Antibody variants against a MIP18 family-like protein

A loop tryptophan, with isoleucines and a valine nearby, was the most distinctive residue of the modeled site on the target, a MIP18 family-like domain-containing protein from Lactobacillales. All structures were computed, so every effect on binding described here is a prediction and not a measurement.

Target sequence: MRDDIKLNVRAKAISDQLVDQLETVYDTEIGLDIYNLGLIYEINLDADGHCKIITTFTEIACGCMDTVPNDIINALTQIDGINKVSVEVVWTPKWEVTRISRIGRAELGIAVR

Starting antibody Fv: VH: QITLKESGPTLVKPTQTLTLTCTFSGFSLTTSELGISWIRQPPGKALEWLASILGNDKKLYNPSLKSRLTVTKDTSKNQVVLTMTNMDPVDTATYYCARRVGTYFDYWGQGTLVTVSS VL: DIQMTQSPSSLSTSVGDRVTITCRASQDGDNWLAWYQQKPGKAPKLLIYDASKLQSGVASRFSGSGSGTDFTFTISSLQPEDVATYFCQQLYLVGVTFGQGTKLEIK

The predicted pose of the binder on its target:
């Protein structure tokens, strides 16, 4: 799990499953998954299996704001122990290009290494 | 030595499809670290990026033109092809292909002027 | 809507003078900004990449600085062969945007 995502103890325990599912959710205008794009700020899993995701979007206008929250819900509800998913979209802190992971930069041709 | 050269028609009629080929040498287009981009410049005006294709076959398009553009590559021939549909006189420009390295363009072809008129 | 605003649009000055050209981006693309020189009828030539790094084979009188949204290009001592149009280019996310250019002339 990226160290710039806030996790509670329960979410940390299933980090690999969370990453695998989040990597299937794409910003289709950019062509990169939302995990490597750095859109996820927080993941909290409570004792009842309710998972709350704090996410943002890039500053490029894009129709994916209407579809990505539902894609997150559908992806994460496939994980055993997650019964309900809620997604909160925030605009603070502002998303910055430095949040794109090394893997994401390589996929987009930005990484020269 | 790295070289790029644009080829294709120099005159097209309105509504026709433009096809341009970039032939390059001195490097391989096999990884995401390198790409080929198409950039045009109308006479006396600013440069406008059209499209890029990376060695991993990732394709990137200027959003304002995306519906009219297709970029493909043939790595075995060291060629990249741009197709632009529904040409209009406002599309008259010099068309360049350039090597993309991460965030910038280090080598450019000489450019080819494409005139769109009846 | 990514926009690059370049200042000035034209400049006429003397050999040996210091030249300063600025570029302001509407979006913070970190240091992903390049500067190019273009002479009439020729393709652009890369001078500066990553805001401040000099391209191989480019004269040391050319330099760049800045990050985020405000960038500066400098010629420390103008030479006659530097008459050209200069422009910036940003990569932001997947999009590439060019400045409108600064035409540099010698008095």
């Amino acid at each position: 799990m990226r160290d710039d995502i806030k996790l509670n103890v329960r979410a940390k325990a299933i980090s690999d499953q969370l990453v695998d599912q989040l990597e299937t959710v794409y910003d289709t205008e950019i062509g990169l998954d939302i995990y490597n794009l750095g859109l996820i700020y927080e993941i909290n899993l409570d004792a009842d299996g309710h998972c709350k995701i704090i996410t943002t979007f890039t500053e490029i206008a894009c129709g994916c704001m209407d579809t990505v929250p539902n894609d997150i819900i559908n992806a994460l509800t496939q994980i055993d122990g997650i019964n309900k998913v809620s997604v909160e979209v925030v605009w603070t802190p502002k998303w910055e290009v430095t949040r794109i992971s090394r893997i994401g930069r390589a996929e987009l041709g930005i990484a020269v290494r | 030595q790295i070289t790029l050269k644009e080829s294709g028609p120099t005159l097209v009629k309105p509504t026709q499809t433009l096809t341009l080929t970039c032939t390059f040498s001195g490097f391989s287009l096999t990884t995401s670290e390198l790409g080929i981009s198409w950039i045009r410049q109308p006479p006396g005006k600013a440069l406008e990026w059209l499209a890029s294709i990376l060695g991993n076959d990732k394709k990137l398009y200027n959003p304002s033109l995306k519906s009219r553009l297709t970029v493909t590559k043939d790595t075995s021939k060291n060629q990249v092809v741009l197709t632009m549909t529904n040409m209009d006189p406002v599309d008259t420009a010099t068309y360049y292909c350039a090597r993309r390295v991460g965030t910038y363009f280090d080598y450019w072809g000489q450019g080819t002027l494409v005139t769109v008129s009846s | 809507d990514i926009q690059m605003t370049q200042s000035p649009s034209s400049l006429s000055t003397s050999v040996g003078d210091r030249v300063t050209i600025t570029c302001r981006a509407s979006q913070d693309g970190d240091n992903w900004l390049a500067w190019y020189q273009q002479k009439p009828g020729k393709a652009p030539k890369l001078l500066i990449y990553d805001a401040s790094k000099l391209q191989s084979g480019v004269a040391s009188r050319f330099s760049g600085s800045g990050s985020g949204t405000d960038f500066t290009f400098t010629i420390s001592s103008l030479q006659p062969e530097d008459v050209a149009t200069y422009f910036c280019q940003q990569l932001y996310l997947v999009g590439v945007t060019f400045g409108q250019g600064t035409k540099l002339e010698i008095k």

HC and LC mark the antibody's heavy and light chains, and residues without either label belong to the target. Numbering is sequential along each chain. Each design was made from the incumbent, the best so far.

HC Glu33Asp ranked about the same as the start, which remained the incumbent. The CDR-H1 glutamate had no steady target contact, and the shorter aspartate only grazed Ala111, so neither acid appeared to contribute much. Elsewhere, LC Val94 lost contact with Leu108.

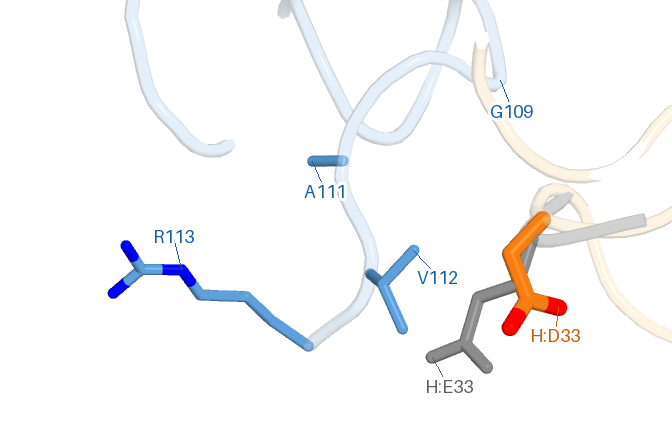
HC Glu33Asp near target Ala111 and Arg113, with the old side chain gray, the new one orange and target residues blue. Only one of the repeated predictions is pictured each time, with dashes for its possible hydrogen bonds; the description keeps to bonds found in a majority of the models.

LC Leu93Val ranked better and became the incumbent. In CDR-L3, leucine had lain against Ile30, Thr58, Ile60, Trp95 and Val97. Valine kept Ile30, Ile60 and Trp95, while LC Gln27 gained a hydrogen bond to Lys94. The shorter, branched side chain may have fitted this hydrophobic patch more comfortably despite touching less of it.

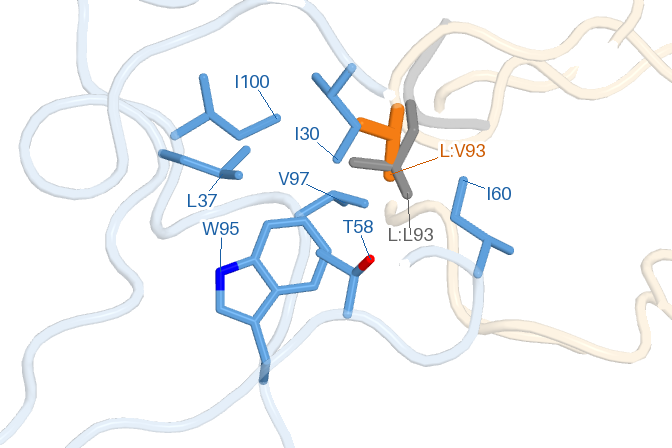
LC Leu93Val among target Ile30, Thr58, Ile60, Trp95 and Val97.

HC Gly102Ser was superior by the score and was carried forward. The CDR-H3 glycine had only skimmed Gly109, Ile110 and Ala111. Serine rested against Ala111 and hydrogen-bonded to its backbone, plausibly anchoring this target loop. HC Thr103 also met Ile110, and HC Asn56 gained a hydrogen bond to the Glu107 backbone.

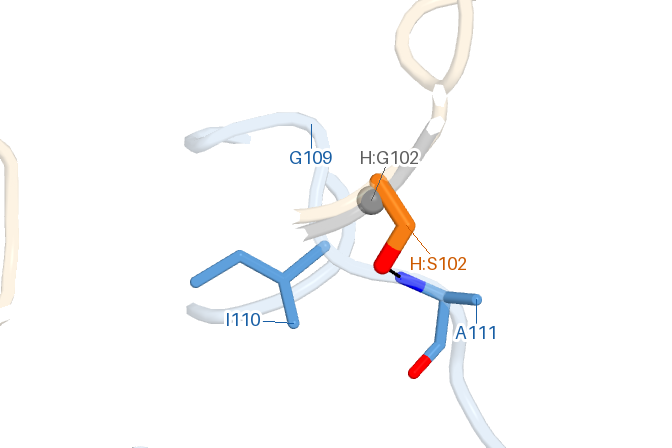
HC Gly102Ser beside target Gly109, Ile110 and Ala111.

With LC Gly95Val the design ranked better and replaced the incumbent. Glycine had made no lasting contact from this CDR-L3 position, whereas valine packed against Ile60. LC Ile2 also reached Ile60, and LC Tyr92 met Glu59. Fuller burial of the nonpolar isoleucine was a likely reason for the gain.

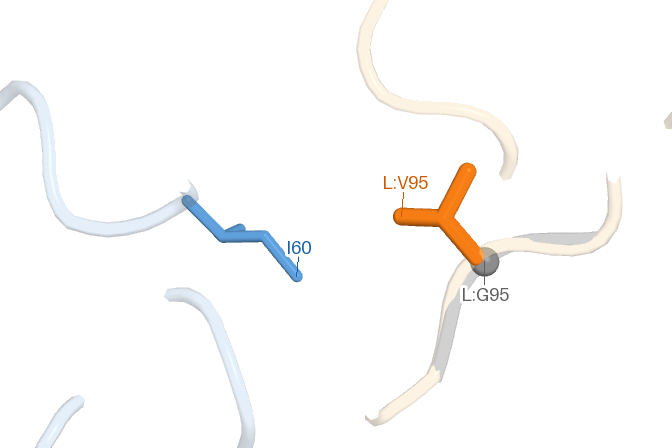
LC Gly95Val beside target Ile60.

HC Asn56Arg left the ranking essentially unchanged and was not kept. The CDR-H2 asparagine's hydrogen bond to the Glu107 backbone disappeared, and arginine found no steady partner, suggesting that this bond was dispensable.

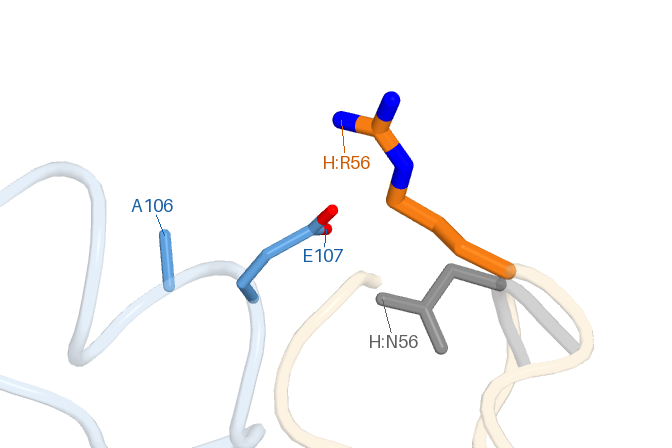
HC Asn56Arg near target Ala106 and Glu107.

LC Gln27Glu ranked about level with the incumbent, which stayed. Glutamine in CDR-L1 had leaned on Glu59 and hydrogen-bonded to Lys94. Glutamate kept the packing and formed a salt bridge with Lys94, but put its negative charge close to Glu59. Attraction and repulsion may have cancelled.

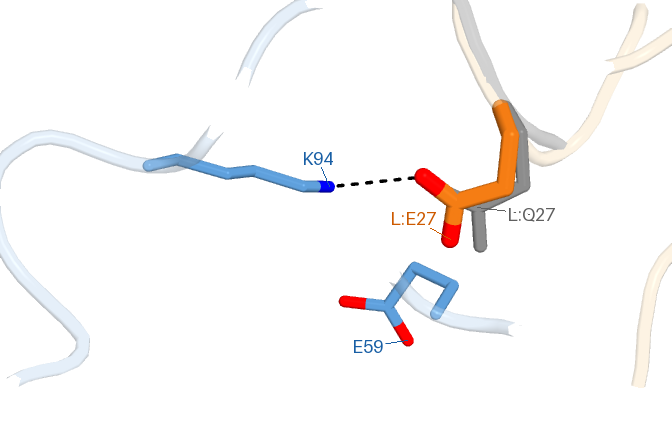
LC Gln27Glu with target Glu59 and Lys94.

LC Tyr92Phe was comparable by the score and was set aside. Either CDR-L3 ring contacted Glu59, Ile60 and Val97, so the hydroxyl seemed to add little. LC Ile2 lost contact with Ile60 at no evident cost.

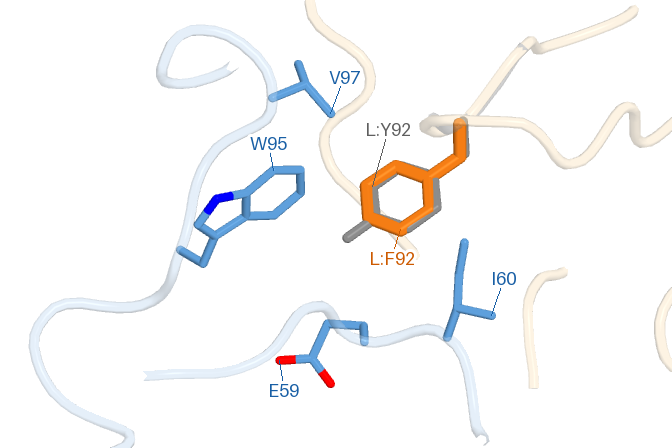
LC Tyr92Phe with target Glu59, Ile60, Trp95 and Val97.

LC Gln27Lys made little difference to the ranking, and glutamine was retained. Lysine still lay against Glu59 and traded the Lys94 hydrogen bond for a salt bridge with Glu59, while LC Val95 came away from Ile60. With an acid and a base both nearby, this position showed no clear preference for either charge.

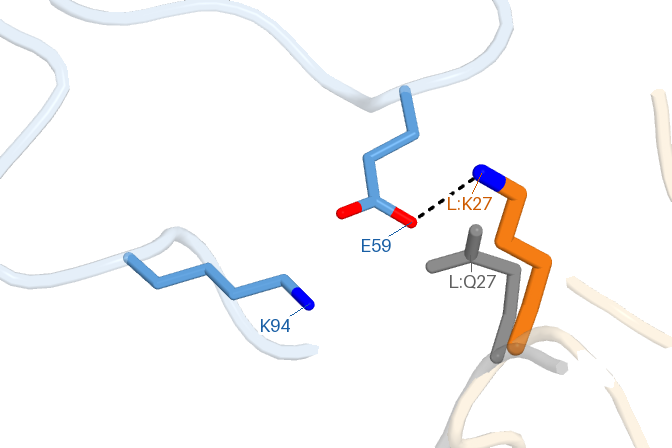
LC Gln27Lys with target Glu59 and Lys94.

HC Lys58Tyr ranked worse and was dropped. The CDR-H2 lysine had hydrogen-bonded to the backbones of Ile30 and Gly31 and rested on Gly31. Tyrosine kept the Ile30 bond and reached Leu108 but gave up Gly31. Contact between HC Glu33 and Ala111, present in the incumbent, was lost, as was the HC Asn56 bond to Glu107. A flexible amine probably suited these backbone carbonyls better than a rigid ring.

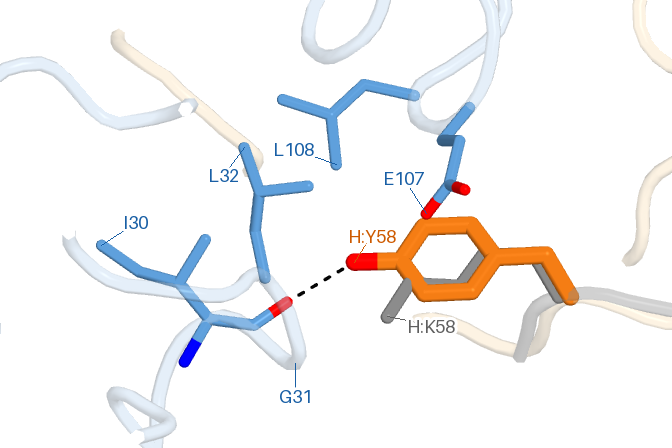
HC Lys58Tyr near target Ile30, Gly31, Glu107 and Leu108.

The reversion HC Ser102Gly was inferior by the score, so serine stayed. The backbone hydrogen bond and packing at Ala111 gave way to faint contact along Gly109 to Ala111. No other contacts were lost, which supported a direct contribution from the serine.

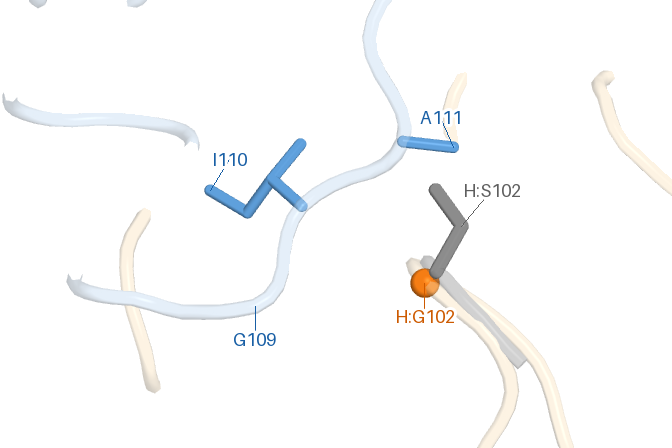
HC Ser102Gly beside target Gly109, Ile110 and Ala111.

LC Gln27Tyr + LC Val93Lys ranked worse, and neither edit was kept. Tyrosine lost the glutamine's contacts with Glu59 and Lys94. Lysine stayed on Trp95, packed against and hydrogen-bonded to Thr58, and formed a salt bridge with Glu59, but left Ile30 and Ile60. LC Ile2 and LC Tyr92 also lost Ile60, and the latter lost Glu59. A long, charged side chain may have disrupted the hydrophobic patch, although the effects of the paired edits could not be separated.

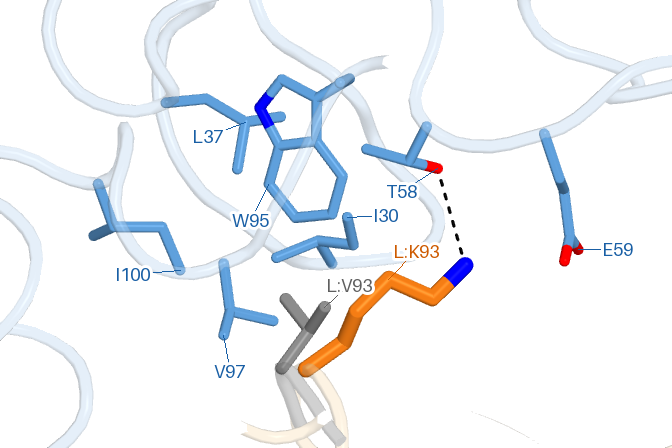
LC Val93Lys among target Ile30, Thr58, Glu59 and Trp95.

By the score, HC Leu54Phe was inferior to the incumbent and was discarded. The CDR-H2 leucine had sat against Leu108, whereas phenylalanine merely brushed Leu108 and Gly109. Backbone hydrogen bonds from HC Asn56 to Glu107 and HC Arg100 to Leu108 vanished, HC Lys58 shifted its packing from Gly31 to Leu108, and LC Tyr92 gained Trp95. The larger ring apparently unsettled its neighbors without packing well itself.

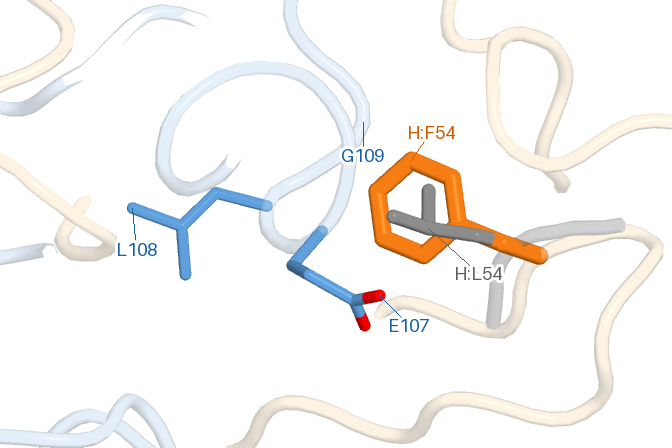
HC Leu54Phe near target Glu107, Leu108 and Gly109.

LC Gly29Phe ranked worse, leaving the incumbent in place. Glycine in CDR-L1 had scarcely reached Val97, and phenylalanine packed against it. LC Tyr92 also gained contact with Trp95 and a hydrogen bond to the Glu59 backbone. These added contacts did not explain the decline.

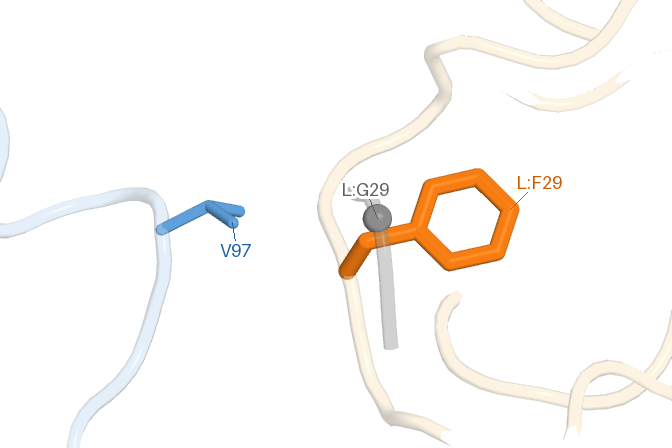
LC Gly29Phe beside target Val97.

HC Leu60His + HC Ser102Asp ranked better, and both edits entered the incumbent. Where the CDR-H2 leucine had grazed Ile30, histidine packed against it and hydrogen-bonded to its backbone. Aspartate preserved the serine's Ala111 contacts and added a salt bridge with Arg113. HC Lys58 moved its packing from Gly31 to Glu107 and formed a salt bridge there, while HC Glu33 lost Ala111. The added backbone bond and the charge pairing were both plausible contributors, but neither edit was tested alone.

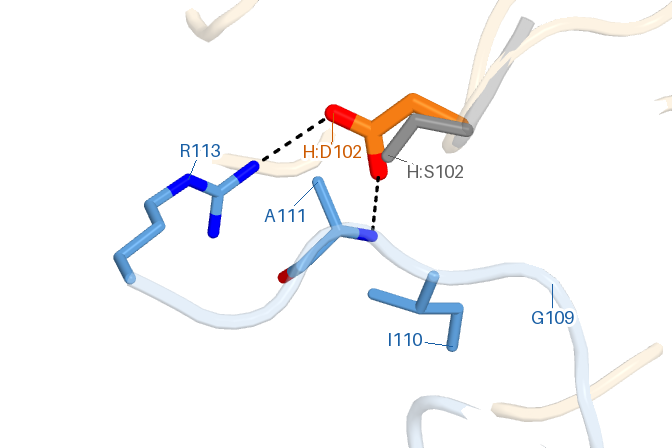
HC Ser102Asp with target Gly109, Ile110, Ala111 and Arg113.

On this new background, LC Tyr92Phe ranked about the same, and tyrosine stayed. Phenylalanine held Ile60 and Val97 but lost Glu59, and LC Lys53 came near the similarly charged Arg113. The hydroxyl again seemed unimportant.

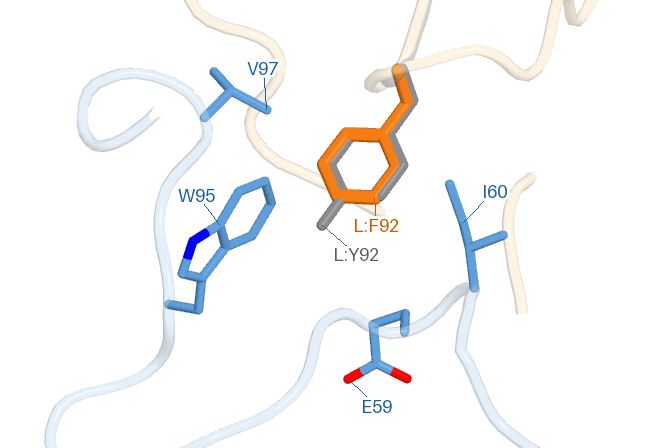
LC Tyr92Phe near target Glu59, Ile60, Trp95 and Val97.

The best design overall carried HC Leu60His + HC Gly102Asp + LC Leu93Val + LC Gly95Val relative to the start. It ranked far better than the start, and its interface was predicted with confidence.

Final sequence: VH: QITLKESGPTLVKPTQTLTLTCTFSGFSLTTSELGISWIRQPPGKALEWLASILGNDKKHYNPSLKSRLTVTKDTSKNQVVLTMTNMDPVDTATYYCARRVDTYFDYWGQGTLVTVSS VL: DIQMTQSPSSLSTSVGDRVTITCRASQDGDNWLAWYQQKPGKAPKLLIYDASKLQSGVASRFSGSGSGTDFTFTISSLQPEDVATYFCQQLYVVVVTFGQGTKLEIK

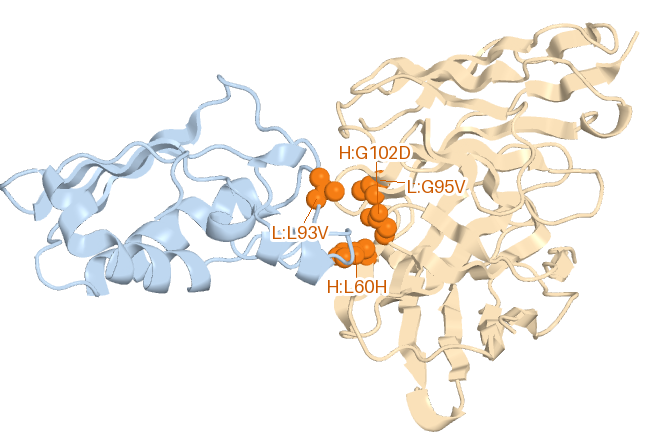
The final complex, with the target pale blue, the antibody pale orange and side chains that differ from the start as orange spheres.

Taken together, the predictions favored compact hydrophobic side chains against the patch formed by Ile30, Ile60, Trp95 and Val97. Valine served at LC 93 and LC 95, alongside either tyrosine or phenylalanine at LC 92. Nearby, LC Trp32 and LC Leu91 covered Ile110, though neither was varied.

On the heavy chain, they favored polar side chains able to bond to the target's backbone: lysine at HC 58 and a small polar residue at HC 102, with aspartate there ranking best in company with histidine at HC 60. Leucine was preferred at HC 54, against Leu108. The single edits at HC 33, HC 56 and LC 27 offered no clear gain. The predictions argued against glycine at HC 102 and LC 95, against the aromatic rings tried at HC 54, HC 58 and LC 29 and, less certainly, against lysine at LC 93.